The target is deoxyuridine 5'-triphosphate nucleotidohydrolase.

Target sequence: MKLLVEKTNEKAIIPFQAHEGDAGMDLFSVEEITLKPMERKLIHTGIKIQLPKDTEAQIRPRSGLALKHGITVLNTPGTIDEGYRGEIGIILINLGSEEFKVEEGMKIAQMVIKPTLTLKVEEVVELTETTRGENGFGSTGV

Starting minibinder: GGSEDSEEFEEELEGMSKEELREELEEAIKLLEEMQERFEKYREDFESNPNPSEEEREQFQEYAEAFLALKGQYLEFIQLLREALSR

Structure prediction before any mutation:
């Protein structure tokens, strides 16, 4: 199974798994941009991807940026569908109290590849009953 | 993501002195408190508008969701730092 990557910018850095079995791959900025507190900005990665069949990519905040600077990722585009061939852009928001400078080549987010399911959705008049029902707890026998 | 990232994080924390851990804990708490205060001001400003536009409501929702997710990460990190300090 392969993730295919195309650079759209000579400064782009190809994602890789740092350790065998890592769930995520770092995504890198191709630009320098400053985020003031409460600002949101689109950061370009300079890459396009081709996902394996029956997978999606999820964009997640990078823990270091989140925990040291209050920088996180807005949930658009939080999911990259298998057929998407546009450049991957990361919308960062600065929830911290200080300006944050994104630098060229900086790790700005993580991408996790997840399997997807293809389902036929069918409307029914009534769902079948279960012992769990609408509870959320193990209240069997009550 | 998820639990795999937290495993790497715990390994890094094990290599830190108690002084370094304490400094990280204090900084994490300070930053969380500052973000909480900033979000509360934003929420108050939003709520003071009796007729927010659809765009304003969507933006507030996005910020609130982002802040709540980030707060959860901070609380988890603070927990890990406290556990490391008690070893």
């Amino acid at each position: 199974m392969k993730l295919l990557v195309e650079k759209t910018n000579e400064k782009a850095i190809i994602p890789f798994q740092a350790h065998e079995g890592d769930a995520g791959m770092d995504l890198f900025s191709v630009e320098e941009i400053t985020l003031k507190p409460m600002e949101r900005k689109l950061i370009h990665t300079g890459i396009k991807i081709q996902l394996p069949k029956d997978t999606e990519a999820q964009i997640r905040p990078r823990s270091g940026l989140a925990l040291k600077h209050g920088i996180t990722v807005l949930n658009t585009p939080g999911t990259i569908d298998e057929g998407y061939r546009g450049e991957i852009g990361i919308i960062l928001i600065n929830l911290g109290s200080e300006e944050f400078k994104v630098e060229e080549g900086m790790k700005i987010a993580q991408m996790v590849i997840k399997p997807t399911l293809t389902l036929k959705v069918e409307e029914v008049v009534e769902l079948t009953e279960t012992t769990r029902g609408e509870n959320g707890f193990g209240s069997t026998g009550v | 993501g998820g639990s795999e990232d937290s495993e790497e994080f715990e390994e890094e924390l094990e290599g830190m002195s108690k002084e370094e851990l304490r400094e990280e804990l204090e900084e994490a708490i300070k930053l969380l408190e500052e973000m909480q205060e900033r979000f509360e001001k934003y929420r108050e400003d939003f709520e003071s508008n009796p007729n927010p536009s659809e765009e304003e409501r969507e933006q507030f929702q996005e910020y609130a969701e982002a802040f709540l997710a980030l707060k959860g990460q901070y609380l988890e990190f603070i927990q890990l730092l406290r556990e490391a300090l008690s070893r």

All structures and binding effects described here are computational predictions, not measurements.

## Variant 1

The G2D, E24Y, M35L, E62W mutant is predicted to bind less avidly than the starting design, which is retained. On helix 3, binder E62 forms a salt bridge with target R40, whereas tryptophan only grazes it. On helix 2, M35L gives up packing on target G96, and binder E34 loses target S97. Positions 2 and 24 contribute little contact either way. The lost charge pair is a plausible cost.

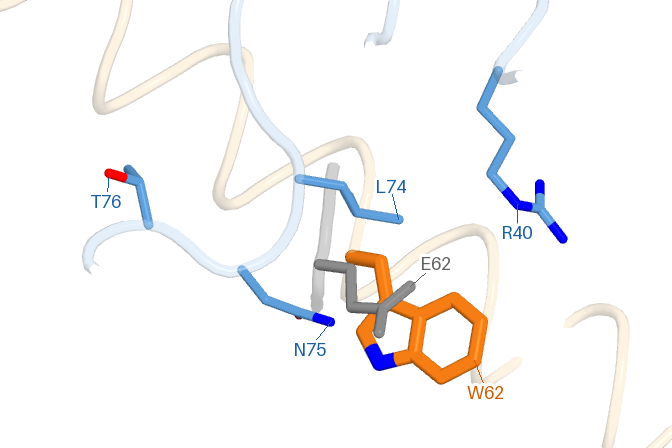
E62W near target R40, L74 and N75, with the old side chain gray, the new one orange and target residues blue. In every panel, a dashed line is a polar contact in that particular model; the discussion ignores those that don't recur across predictions.

## Variant 2

With S6F and R38N, predicted affinity is gained, and this variant becomes the working design. Binder R38 packs against target P37 and M38. The shorter asparagine keeps the M38 contact and hydrogen-bonds to target S97 and the G96 backbone, although binder E34 and Y63 lose hydrogen bonds. A compact amide probably suits this loop's exposed polar groups. Position 6 makes no stable contact, but its contribution is not isolated.

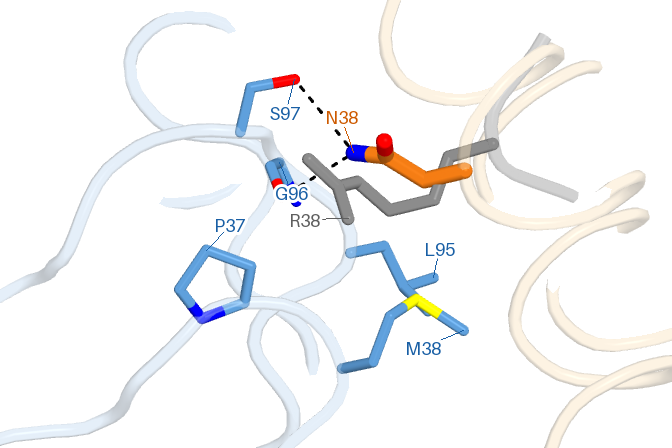
R38N with target P37, M38, L95, G96 and S97.

## Variant 3

For E24K, F39Y and Y63F, the prediction is sharply reduced binding, and the working design stands. Binder E24 now pairs with target K68, and lysine replaces that salt bridge with a like charge. Without its hydroxyl, binder residue 63 loses target R40 and L74 while reaching L95. Binder Y39 merely brushes target M38. Both polar losses may matter.

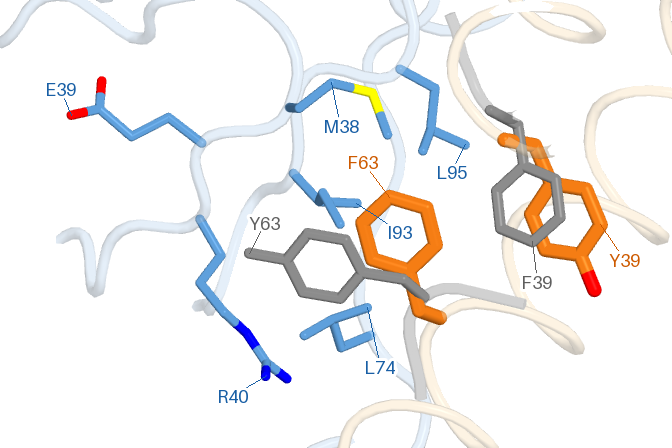
Y63F and F39Y with target M38, R40, L74, I93 and L95.

## Variant 4

The F9M, Y63F, A66G mutant is expected to bind far less avidly and is discarded. No reliable complex emerges, so new contacts cannot be assessed. In the working design, F9 on helix 1 rests on target L67, Y63 lies against target M38, R40, L74 and I93, and binder A66 sits near target T72 and L74. Glycine may also destabilize helix 3.

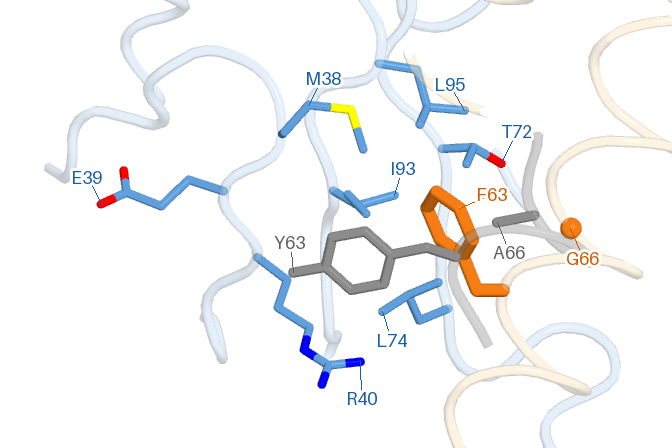
Y63F and A66G with target M38, R40, T72, L74 and I93.

## Variant 5

With L31E, E34S and L70Q, much predicted affinity is lost, and none is kept. Binder L70 packs on target A66, G70 and L95. Glutamine hydrogen-bonds to the target A66 backbone but loses G70, and an amide is probably ill suited to this largely nonpolar patch. Binder E31 bonds to target S97 while N38 loses that bond. Position 34 stays marginal.

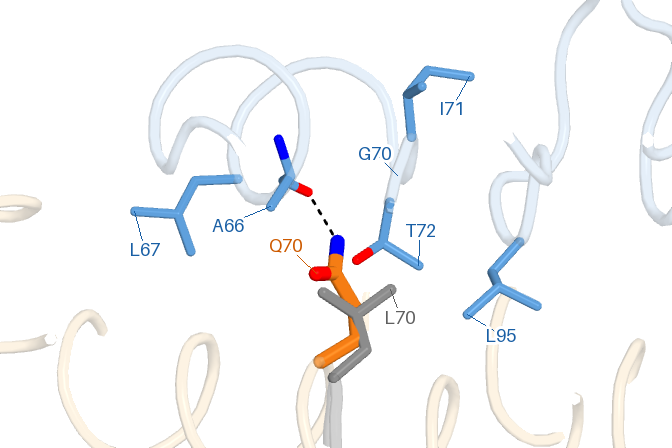
L70Q with target A66, G70, T72 and L95.

## Variant 6

For E24W, L70Y and Y74F, the computed outcome is much weaker binding, leaving the working design unchanged. Binder W24 packs on target K68 but cannot form a salt bridge. The bulkier Y70 touches target A66 and T72, abandoning G70 and L95. Y74F removes the hydroxyl that bonds to the backbone of target A66 and L67. Any of these could contribute.

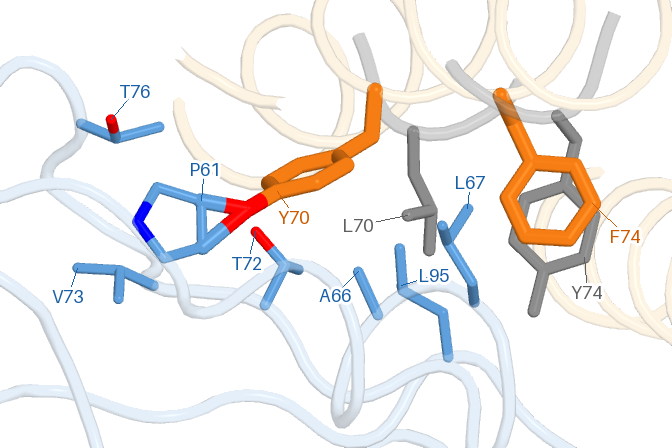
L70Y and Y74F with target A66, L67, T72 and L95.

## Variant 7

The F9S, N38D mutant should, by prediction, bind far less avidly than the working design and is dropped. The model finds no convincing bound arrangement. Serine removes the ring that covers target L67. Aspartate resembles asparagine in shape but is charged and cannot donate side-chain hydrogen bonds, which may matter beside target G96 and S97.

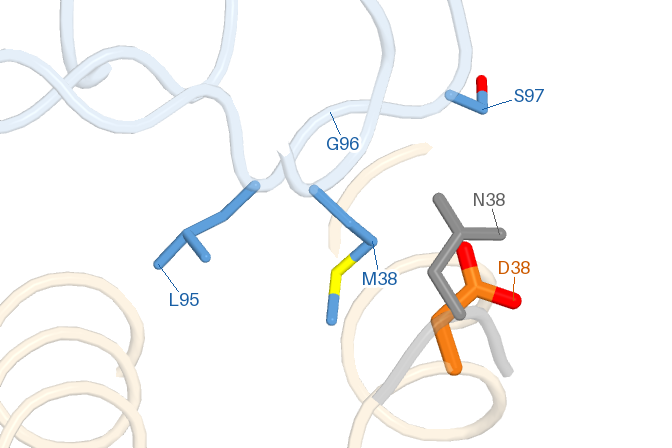
N38D with target M38, L95, G96 and S97.

## Variant 8

With E12T, E24D, Y63G and Q73E, predicted affinity is lost, so the working design remains. Binder D24 keeps its charge but no longer engages target K68, suggesting that length matters. Y63G removes most packing around target R40 and I93, and binder N38 loses target M38 and S97. Positions 12 and 73 make little contact, and new contacts from binder E4 and D5 apparently do not compensate.

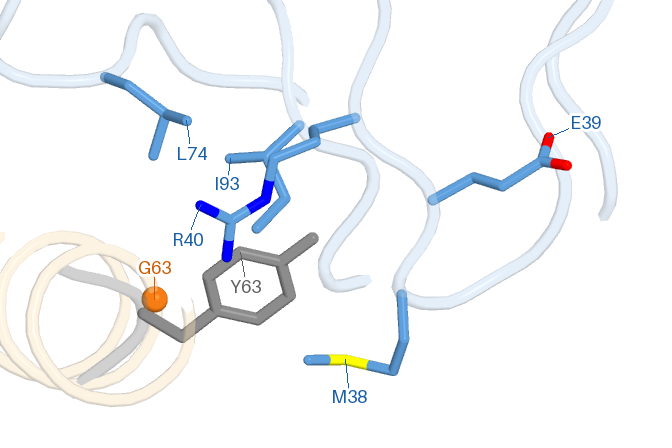
Y63G with target M38, R40, L74 and I93.

## Variant 9

For E8R, Q59K and Y63T, the prediction is enhanced binding, and all are carried forward. Binder E8 has no stable contact, whereas arginine forms a salt bridge with target D22 and a hydrogen bond to H19. Binder K59 packs on target R40, which Q59 only grazes, and bonds to it through the backbone. T63 covers less surface than tyrosine but keeps target I93 and hydrogen-bonds to R40. A large ring is thus dispensable here, although credit cannot be divided among the mutations.

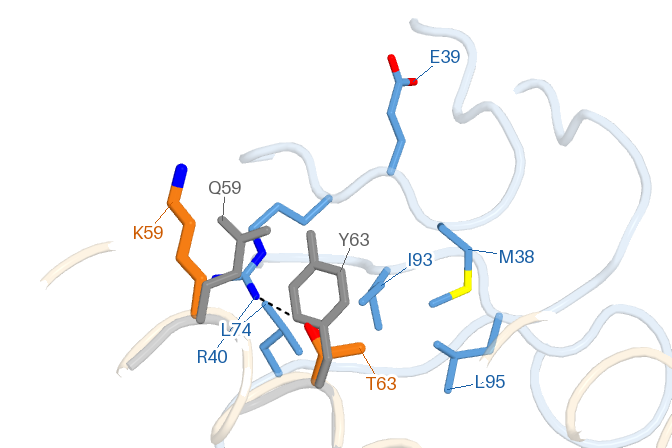
Y63T and Q59K with target M38, R40, L74 and I93.

## Variant 10

The E4F, E62Q, Q73Y, F77M mutant is predicted to bind less avidly and is set aside. Binder F4 loses the glutamate's hydrogen bond to the target A23 backbone. E62Q reduces the salt bridge with target R40 to a neutral hydrogen bond, again suggesting that charge helps here. Binder residue 73 moves from target L67 to P61, while M77 retains L67.

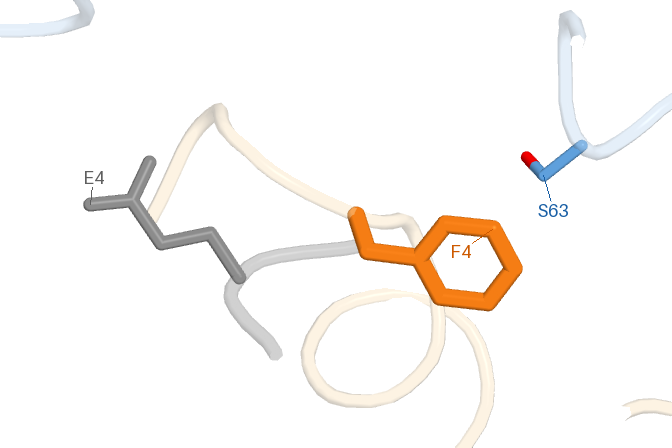
E4F near target S63, with the old binder superimposed on the new pose.

## Variant 11

With E4Q, E24F and Y74R, modelled affinity falls steeply, and the variant is rejected. Binder Q4 still bonds to target A23 and adds G21. R74 preserves the hydrogen bonds to the target A66 and L67 backbone, though not the packing on A66. E24F removes the salt bridge with target K68. That loss, and a new positive charge near this lysine, are plausible causes.

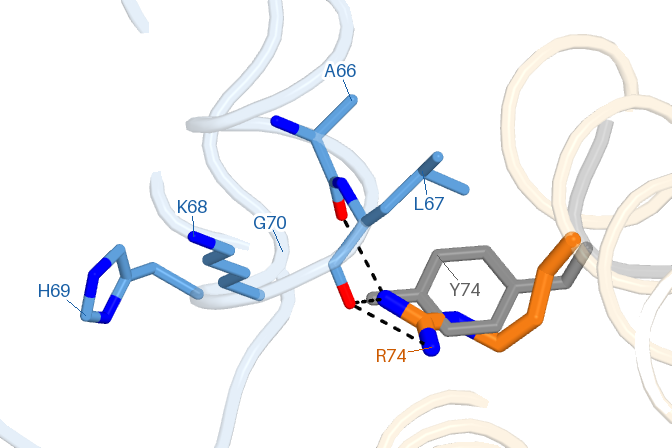
Y74R with target A66, L67, K68 and G70.

## Variant 12

For A66L and Q73N, the computed outcome is greatly reduced binding, and neither is adopted. No dependable pose is obtained. Binder A66 faces target T72, L74, I93 and L95 with only light contact, yet the gap may be too small for leucine. Q73N also shortens a side chain that rests on target L67.

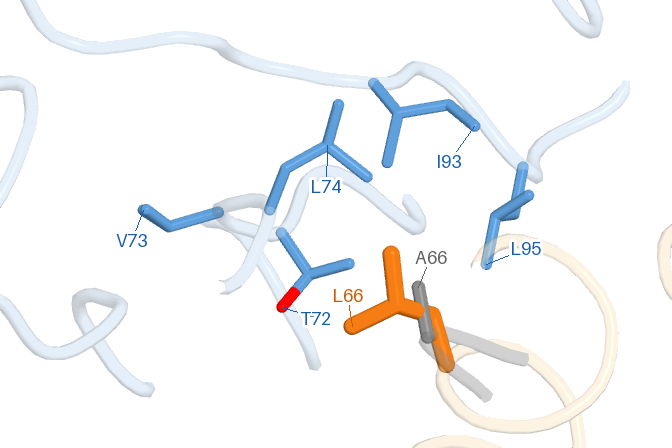
A66L with target T72, L74, I93 and L95.

## Variant 13

The A66T, Y74I mutant is expected to bind about as the working design does and does not replace it. Binder T66 packs on target L74, so a modest enlargement appears to fit. I74 loses the hydrogen bonds to target A66 and L67 and only skims them, while binder L31 gains target G70. Either the gains offset the loss or those bonds matter less than they appear to.

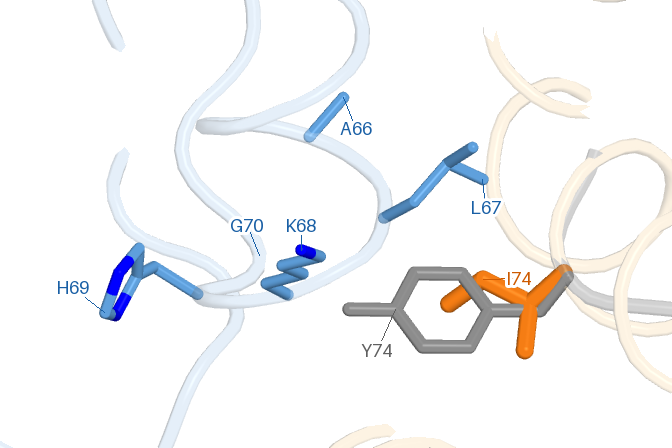
Y74I with target A66, L67, K68 and G70.

## Variant 14

With R8S, F9L and Y42H, predicted affinity is essentially neither gained nor lost, and the working design is kept. Binder S8 loses target H19 and D22, L9 only brushes target L67, and H42 retains the tyrosine's packing on target M38. The contacts do not explain this tolerance, which cautions against crediting R8 alone for variant 9.

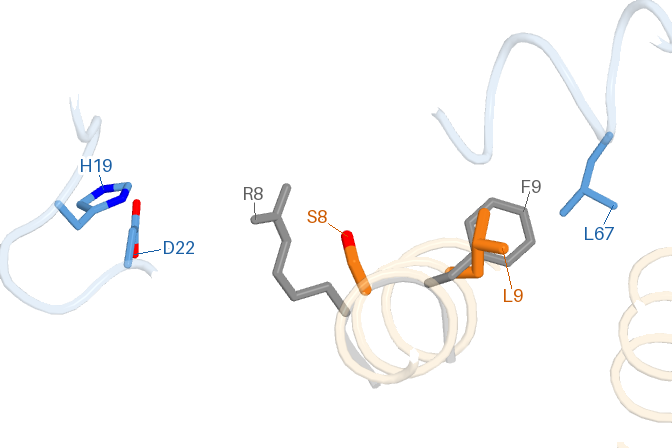
F9L and R8S with target H19, D22 and L67.

## Variant 15

For N38T and L70Q, the prediction is much weaker binding, so both are discarded. Binder T38 packs on target M38 but loses the asparagine's hydrogen bonds to target L95, G96 and S97. Q70 again bonds to the target A66 backbone, at the expense of packing on G70 and T72. Both the amide at 38 and the leucine at 70 appear hard to replace.

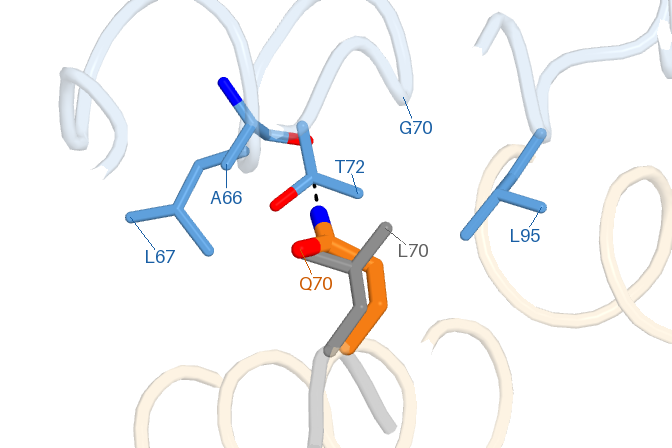
L70Q with target A66, G70, T72 and L95.

## Variant 16

The L31F, E34A, K59E, Q73R mutant is predicted to bind far less avidly and is not retained. Binder F31 extends the leucine's contact with target K68 to H69, G70 and G96, while A34 largely releases target S97. E59 keeps the lysine's contacts with target R40, and R73 exchanges target L67 for a hydrogen bond to S63. Binder E4 and N38 lose bonds to target A23 and L95, respectively. Crowding by F31 is possible, but the contacts do not clearly explain so large a drop.

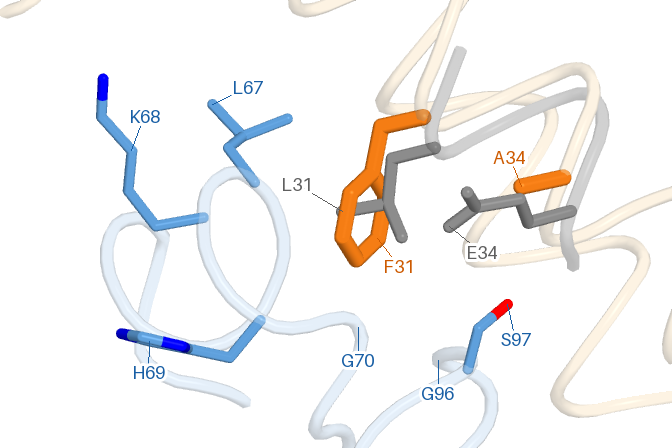
L31F and E34A with target K68, H69, G70, G96 and S97.

## Variant 17

With D5E, E10V, E19A and K41R, predicted affinity is gained, and this variant becomes the working design. Binder D5 already hydrogen-bonds to target S63. The longer glutamate also reaches its backbone and packs on target S63 and Q110. Binder F6 gains target L67, F9 gains K68, and Q73 bonds to S63. The other mutations make no stable contact, so a better-seated helix 1 is a likely explanation, though not an isolated one.

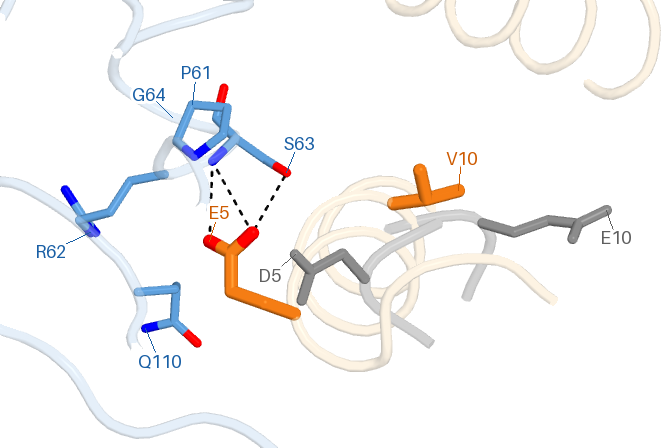
D5E and E10V with target R62, S63, G64 and Q110.

## Overall result

Variant 17 is the best design, with a confidently modelled interface and far stronger predicted binding than the start. It carries D5E, S6F, E8R, E10V, E19A, R38N, K41R, Q59K and Y63T.

Final sequence: GGSEEFERFVEELEGMSKAELREELEEAIKLLEEMQENFERYREDFESNPNPSEEEREKFQETAEAFLALKGQYLEFIQLLREALSR

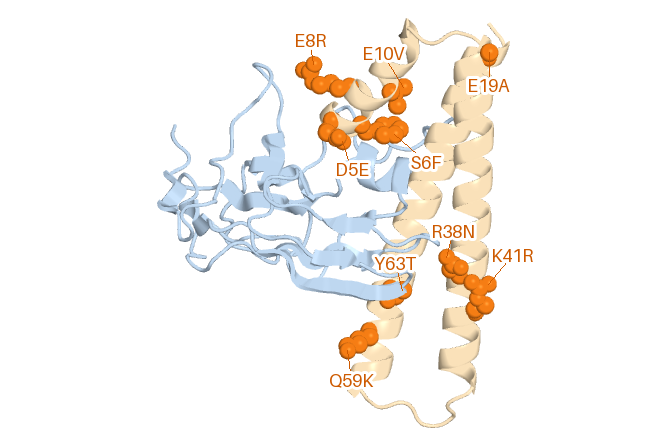
The final complex, with the target pale blue, the binder pale orange and side chains that differ from the start as orange spheres.

Because mutations come in groups, individual preferences remain inferences. The predictions favor nonpolar coverage of the target's S63–K68 helix and nearby L95. Binder L70 appears central, with F6, F9, Y74 and F77 gathered on target L67. Leucine at 9 and isoleucine at 74 are tolerated in the combinations tried.

Around this patch, the predictions favor polar side chains of suitable reach: glutamate at binder positions 24 and 62 for target K68 and R40, asparagine at 38 for the target L95–S97 loop, and glutamate at 5 for target S63. Binder position 63 does best with a hydroxyl-bearing residue, and position 66 with alanine or threonine. The salt bridge from binder R8 appears optional.

Changes to avoid in the binder, on these predictions, are replacing E24 (even with aspartate), neutralizing E62, and placing aspartate or threonine at 38, phenylalanine or glycine at 63, glycine or leucine at 66, or glutamine or tyrosine at 70.